# Designing a nanobody against a peptidyl-prolyl cis-trans isomerase

Target, a eukaryotic peptidyl-prolyl cis-trans isomerase: MSVTLHTTRGDIKLEIFCESVPKTAENFLALCASDYYNGSPFHRMIPGFMVQTGSPASDPKSKTSASIYDTPNQLFEDEIRPALRHNARGIVSMANKGAHSNGSQFFITFAPAPHLDGKNTVFGKVLEGTEVLDELEKLEVDKKSRPKERVEIKDVTMHANPLAE

Starting nanobody: QVQLQESGGGLVQAGGSLRLSCAVSGSVSGINSADWYRQAPGKQRELVASLYSDGRTNYADSVKGRFTITRDNAKNTVYLQMNSLKPEDTAVYYCHAYVSLLDRPDEDLEYWGQGTQVTVSS

Folding the sequences together gives this model.
């Protein structure tokens, strides 16, 4: 399964590991299909580490992270897989605020981040658009690592729909 | 628990140099951005130097060309190299940083050090 994030700096194509991390993949793909990520900014970028997105455009402070699941605070459990690690540039992983607090926010690595293994659910990787990652990594940021120029996901194209199954 | 500890202060003659260090301890994944502030007796705390996560730096006009802020992420340490010191540079110097935590990897938290005294005699 793959999706393309159409960003204001170009397209990033992601592979989504639907079989390895089915609950995380279901959440991510459902949010893509419902236009939840449309207008979502890349609101945190740290060169040599990662860029983060996935808060809805309706939250101008980019604090919202909520899943599709009917759970307290709309957060769900981690899906840690020993074979899925933060071992390269272009790893796609869930942002959280501690164990079992996955919502809608996710990040893409700029470099290996092995200190996150066992803590953040890896659910995909970048297939195409490494030049867009290079552009994101060059953004000027403020003291809280927020890009000064707004860069966002405009919309998402899904190339296969496992949710139709 | 994260702590910022300044060191390298002391008494120095005008025209001299000091290097301040700010060691970040605890379960941190990195220092994202950092600043040095100073406060002289009876004055408000003022920003002296800034280092952003993208590598940009800014300096107060009163220290431009004399002070240099740097970072060593391998040591989790921020430095302020202070050259051509003047009596007007006498103050308590405070380290301020946004850091990423290993146990909260998606959040930058703000921390302050306790300060180190710099005294420049004429």

The site combines a largely nonpolar patch (I46, F49, M50, F107, H115, L116), the adjacent R44, and a highly charged loop from E140 to K148. Residues are numbered sequentially along each chain, without an antibody numbering scheme. All structures and outcomes here come from a computational model, so they are plausible but untested by experiment.

Each variant is built on the best design so far, the incumbent, and compared with it. Replacements are always in the nanobody.

## Around the target's R44 and H115

What follows from L51E + D108Y, in CDR2 and CDR3? A predicted loss. L51 only grazes the target's K143, while D108 forms a salt bridge with R44 and a hydrogen bond to S145. The variant cannot be placed reliably. Losing the salt bridge may matter, but the two replacements cannot be separated.

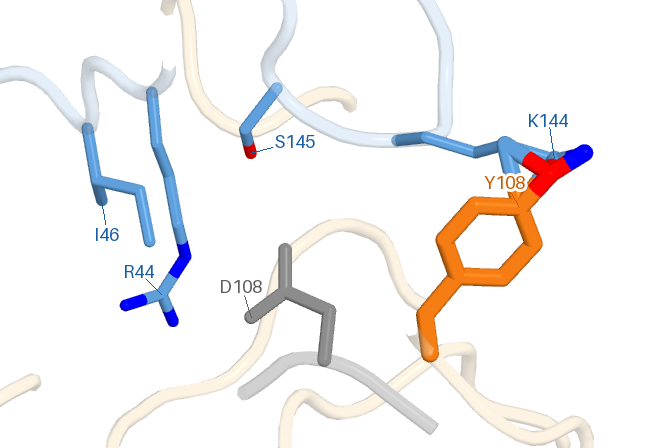
D108Y with the target's R44, I46, K144 and S145; in close-ups the old side chain is gray, the new one orange and the target's residues blue. In every panel, a dashed line is a polar contact in that particular model; the text counts only contacts that most of the models share.

How does S29I, in CDR1, fare? The score is essentially unchanged, and the incumbent stays. S29 rests against the target's H115. With isoleucine the model settles on no trustworthy pose, so its contacts are unknown.

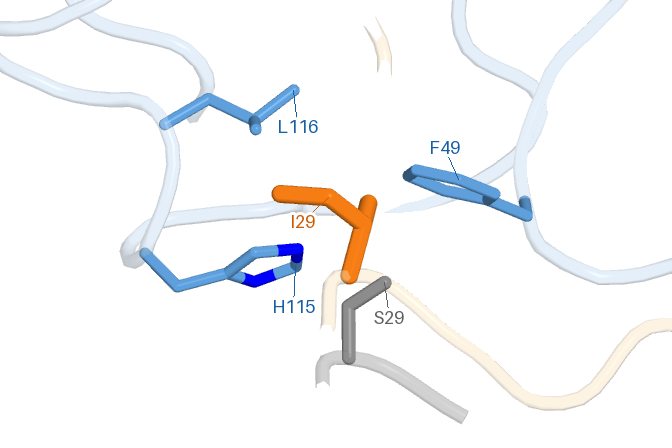
S29I with the target's F49, H115 and L116.

What about S29F at the same position? This variant is superior by the score and becomes the incumbent. Phenylalanine keeps the contact with H115 and also reaches the target's F49. Since isoleucine brings no gain, the ring's reach and flat shape probably suit these aromatic neighbors better than greasiness alone.

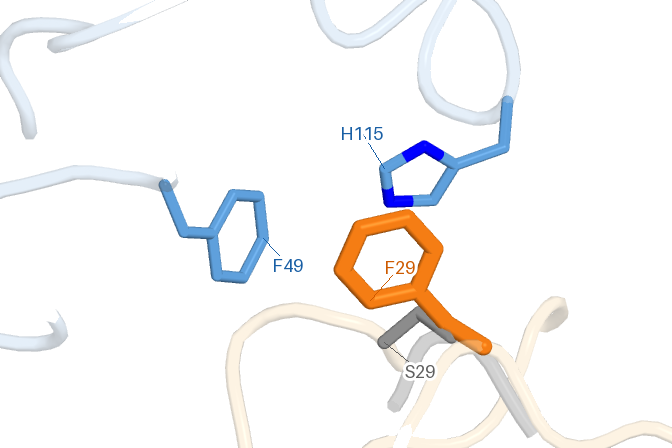
S29F with the target's F49 and H115.

What does D106P do in CDR3? Predicted binding holds level, and proline is not kept. D106 lies against the target's A95 and N96 and hydrogen-bonds to the N96 backbone. Proline trades these contacts for packing on M50, retaining a backbone hydrogen bond to R44. Nearby, the nanobody's P105 loses its bond to R44 and E107 its salt bridge with K97, perhaps offsetting the new packing.

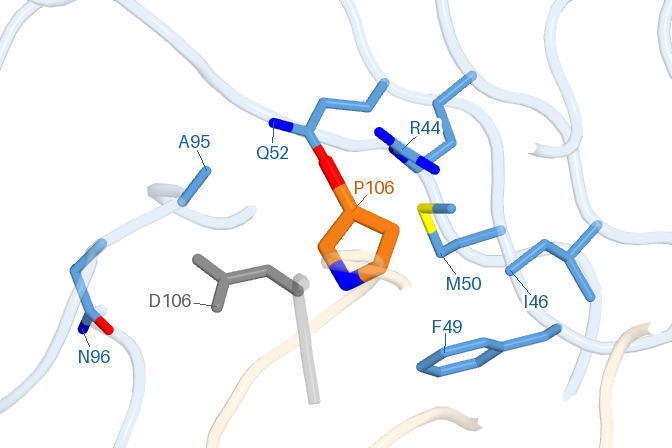
D106P with the target's R44, M50, A95 and N96.

How does the model respond to S100K, also in CDR3? The modelled interface deteriorates sharply. S100 sits at the fringe of the target's R44, I46 and F49, and the lysine variant has no dependable pose. A long, positive side chain may be crowded here and repelled by R44.

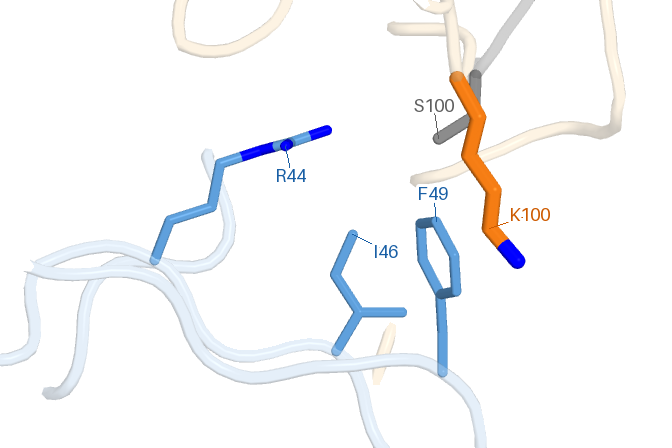
S100K with the target's R44, I46 and F49.

## The target's charged loop and the CDR3 contacts

What comes of S50E + Y98W, in CDR2 and CDR3? The variant is less likely to bind, by the model. Position 50 exchanges a hydrogen bond to the target's K143 for a salt bridge. Y98 lies along both K143 and K144, whereas tryptophan touches only K144. Either replacement could be responsible, but an added salt bridge evidently guarantees no gain.

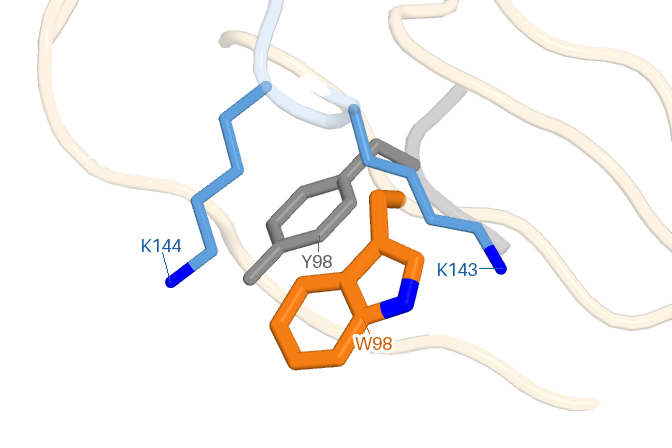
Y98W with the target's K143 and K144.

Where does R56N + P105K, in the same two loops, leave the design? About level by the score, so the incumbent stands. R56 pairs with the target's E140 and bonds to the V141 backbone, though it lies near the like-charged K148. P105 contacts R44 and L116. Neither new residue holds a steady contact, and the pose shifts. The nanobody's F29 leaves H115 for R44, M50 and F107, while its D35 loses a salt bridge with K143 and Y52 parts from D142. The new packing may compensate.

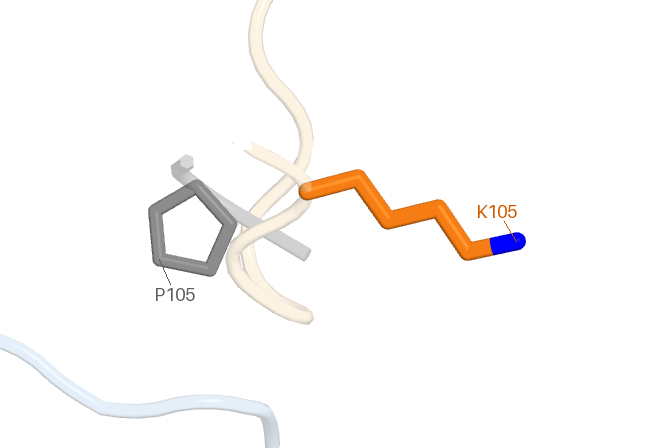
P105K, with the old binder laid onto the new pose and no target residue close enough to draw.

What is the effect of L102I, in CDR3? Neither a predicted gain nor a loss, and leucine stays. L102 leans on the target's H115 and makes a backbone hydrogen bond to K119. Isoleucine only brushes both, suggesting that these contacts contribute little.

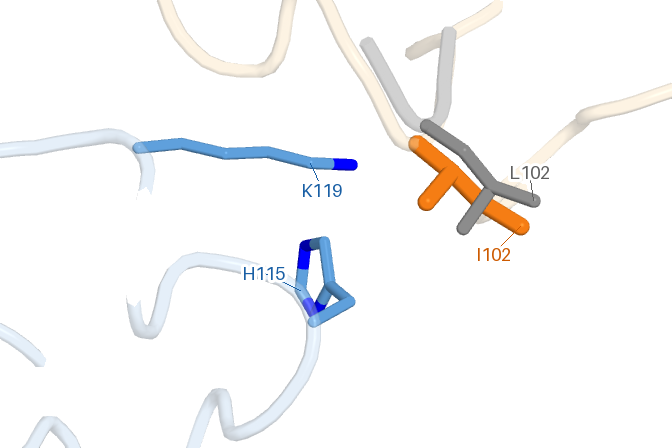
L102I with the target's H115 and K119.

How does S53K + Y98T, in CDR2 and CDR3, compare? It is predicted to impair binding severely. S53 hydrogen-bonds to the target's S145 and Y98 covers K143 and K144, but the variant has no credible pose. Adding positive charge near a lysine-rich loop could hurt, as could removing the ring; neither is tested alone.

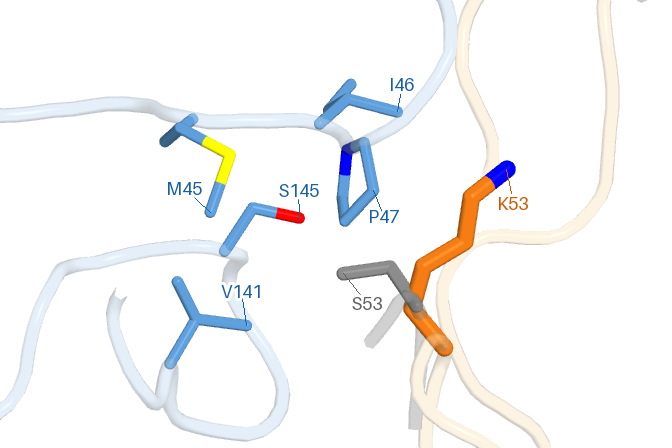
S53K with the target's I46, P47, V141 and S145.

And S53I by itself? The modelled interface is about as good as before, and serine is retained. Isoleucine gives up the hydrogen bond to S145 and packs against the target's P47, apparently an even exchange. Losing that bond is therefore unlikely to explain the previous result alone.

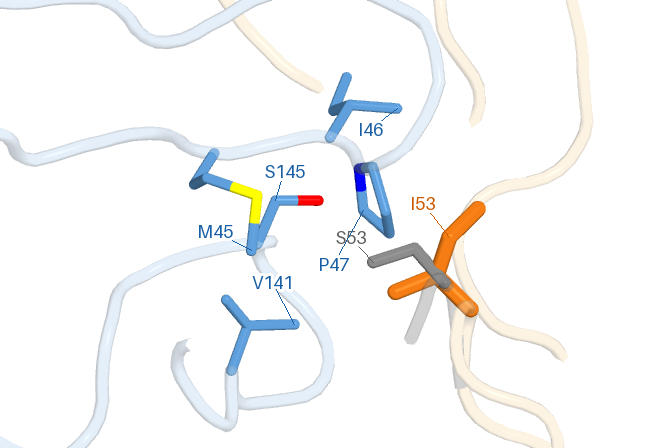
S53I with the target's P47 and S145.

## Around the target's K143 and H115

What happens with S33N, in CDR1? The variant is inferior by the score. S33 hydrogen-bonds to the backbone of the target's K143, whereas asparagine finds no stable partner. The pose moves: the nanobody's F29 packs on M50 and L116 instead of H115, to which it now makes a backbone hydrogen bond. D35 loses its salt bridge and Y52 its contact with D142. Serine's short reach probably helps seat the nanobody against this loop.

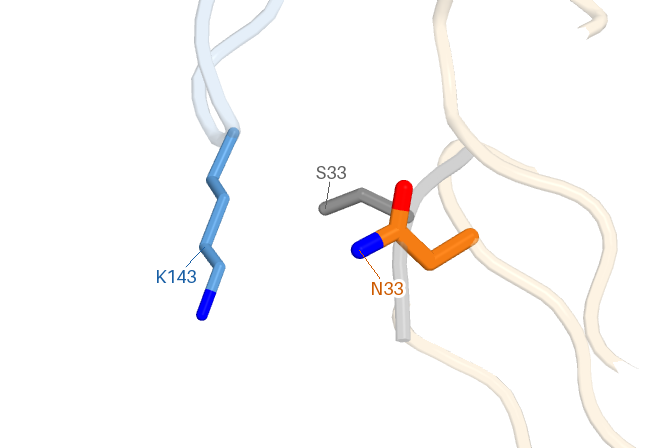
S33N with the target's K143.

How does L102Q turn out? Predicted binding is much the same, leaving the incumbent in place. Glutamine preserves the backbone hydrogen bond to the target's K119 but drops the packing on H115. As with isoleucine, the side chain here seems to matter little.

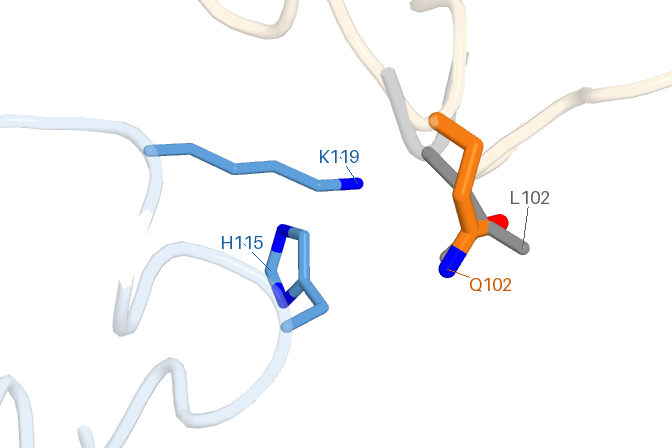
L102Q with the target's H115 and K119.

What does D35Q, in CDR1, bring? A predicted gain, and a new incumbent. The salt bridge with the target's K143 gives way to packing against that lysine, and the nanobody's L102 slips off H115. The contacts do not readily explain the gain. A neutral amide may be cheaper to bury than a carboxylate.

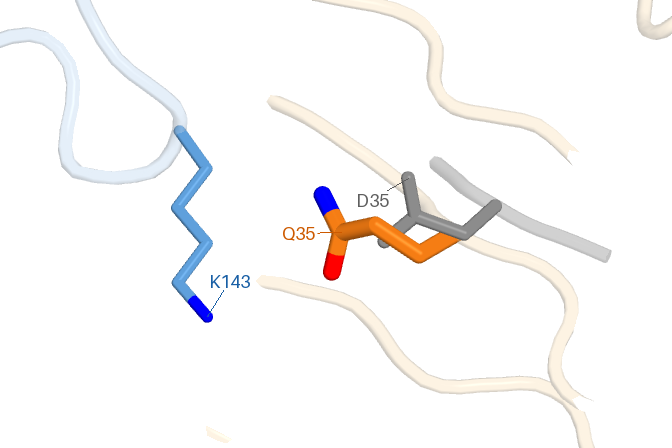
D35Q with the target's K143.

## Beside the target's R44

What results from N32D + D106M, in CDR1 and CDR3? The modelled interface improves, and both are carried forward. D32 keeps asparagine's contact with the target's I46 and adds a salt bridge to R44. M106 gives up aspartate's hydrogen bonds to R44, N96 and N120, and nestles against M50, Q52, A95 and F107. Elsewhere in the nanobody, L102 regains H115 as P105 leaves it, and D108 meets K144. Charge pairing and nonpolar packing are both plausible causes, with their shares unknown.

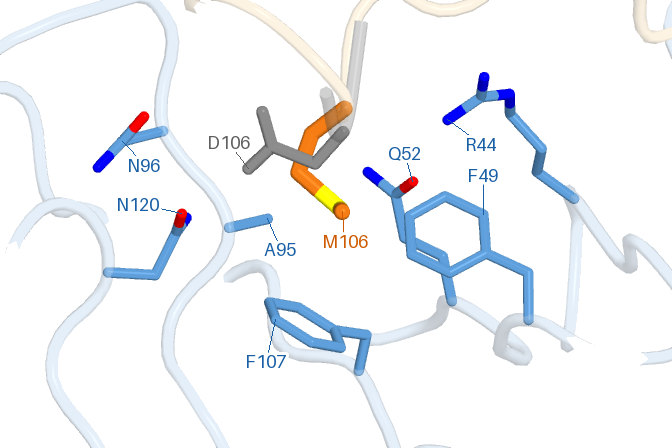
D106M with the target's R44, Q52, A95, N96 and F107.

What does D108N do in CDR3? The score hardly moves, so aspartate remains. In this incumbent D108 simply rests on the target's K144. Asparagine bonds to the K144 backbone and touches R44. The charge at 108 seems dispensable here, perhaps because the nanobody's D32 already pairs with R44.

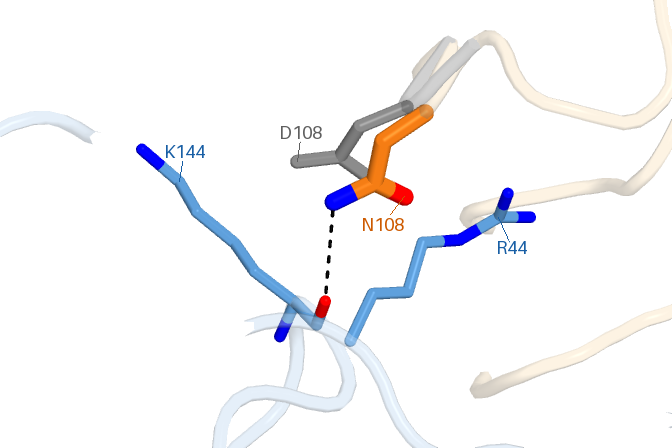
D108N with the target's R44 and K144.

## What the target wants

The best design carries S29F + N32D + D35Q + D106M. It is far superior to the start by the score, and its interface is predicted with confidence.

Its sequence: QVQLQESGGGLVQAGGSLRLSCAVSGSVFGIDSAQWYRQAPGKQRELVASLYSDGRTNYADSVKGRFTITRDNAKNTVYLQMNSLKPEDTAVYYCHAYVSLLDRPMEDLEYWGQGTQVTVSS

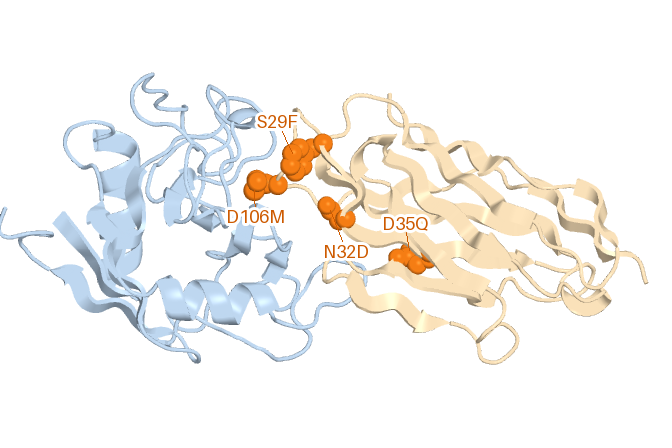
The final complex, with the target pale blue, the binder pale orange and side chains that differ from the start as orange spheres.

The predictions favor an aromatic ring at nanobody position 29, against the target's F49 and H115. They also favor an acid at 32, facing R44, together with a flexible nonpolar side chain at 106, reaching M50 and F107; these are supported only as a pair.

Around the target's K143, the model prefers serine to asparagine at 33 and neutral glutamine to aspartate at 35. Tyrosine at 98 is worth keeping, although both variants that replace it carry another change. The nanobody's Y52, D54 and R56 contact the rest of this loop, but the first two are untested and R56 can be replaced along with P105 at no clear cost. Positions 53, 102 and 108 tolerate some replacements without gain.

Above all, the predictions argue against lysine at 100, beside R44, and against S53K + Y98T. L51E + D108Y and S50E + Y98W are also disfavored. A salt bridge should not be added or defended for its own sake, since at K143 one variant gains one and falls behind while another gives one up and moves ahead.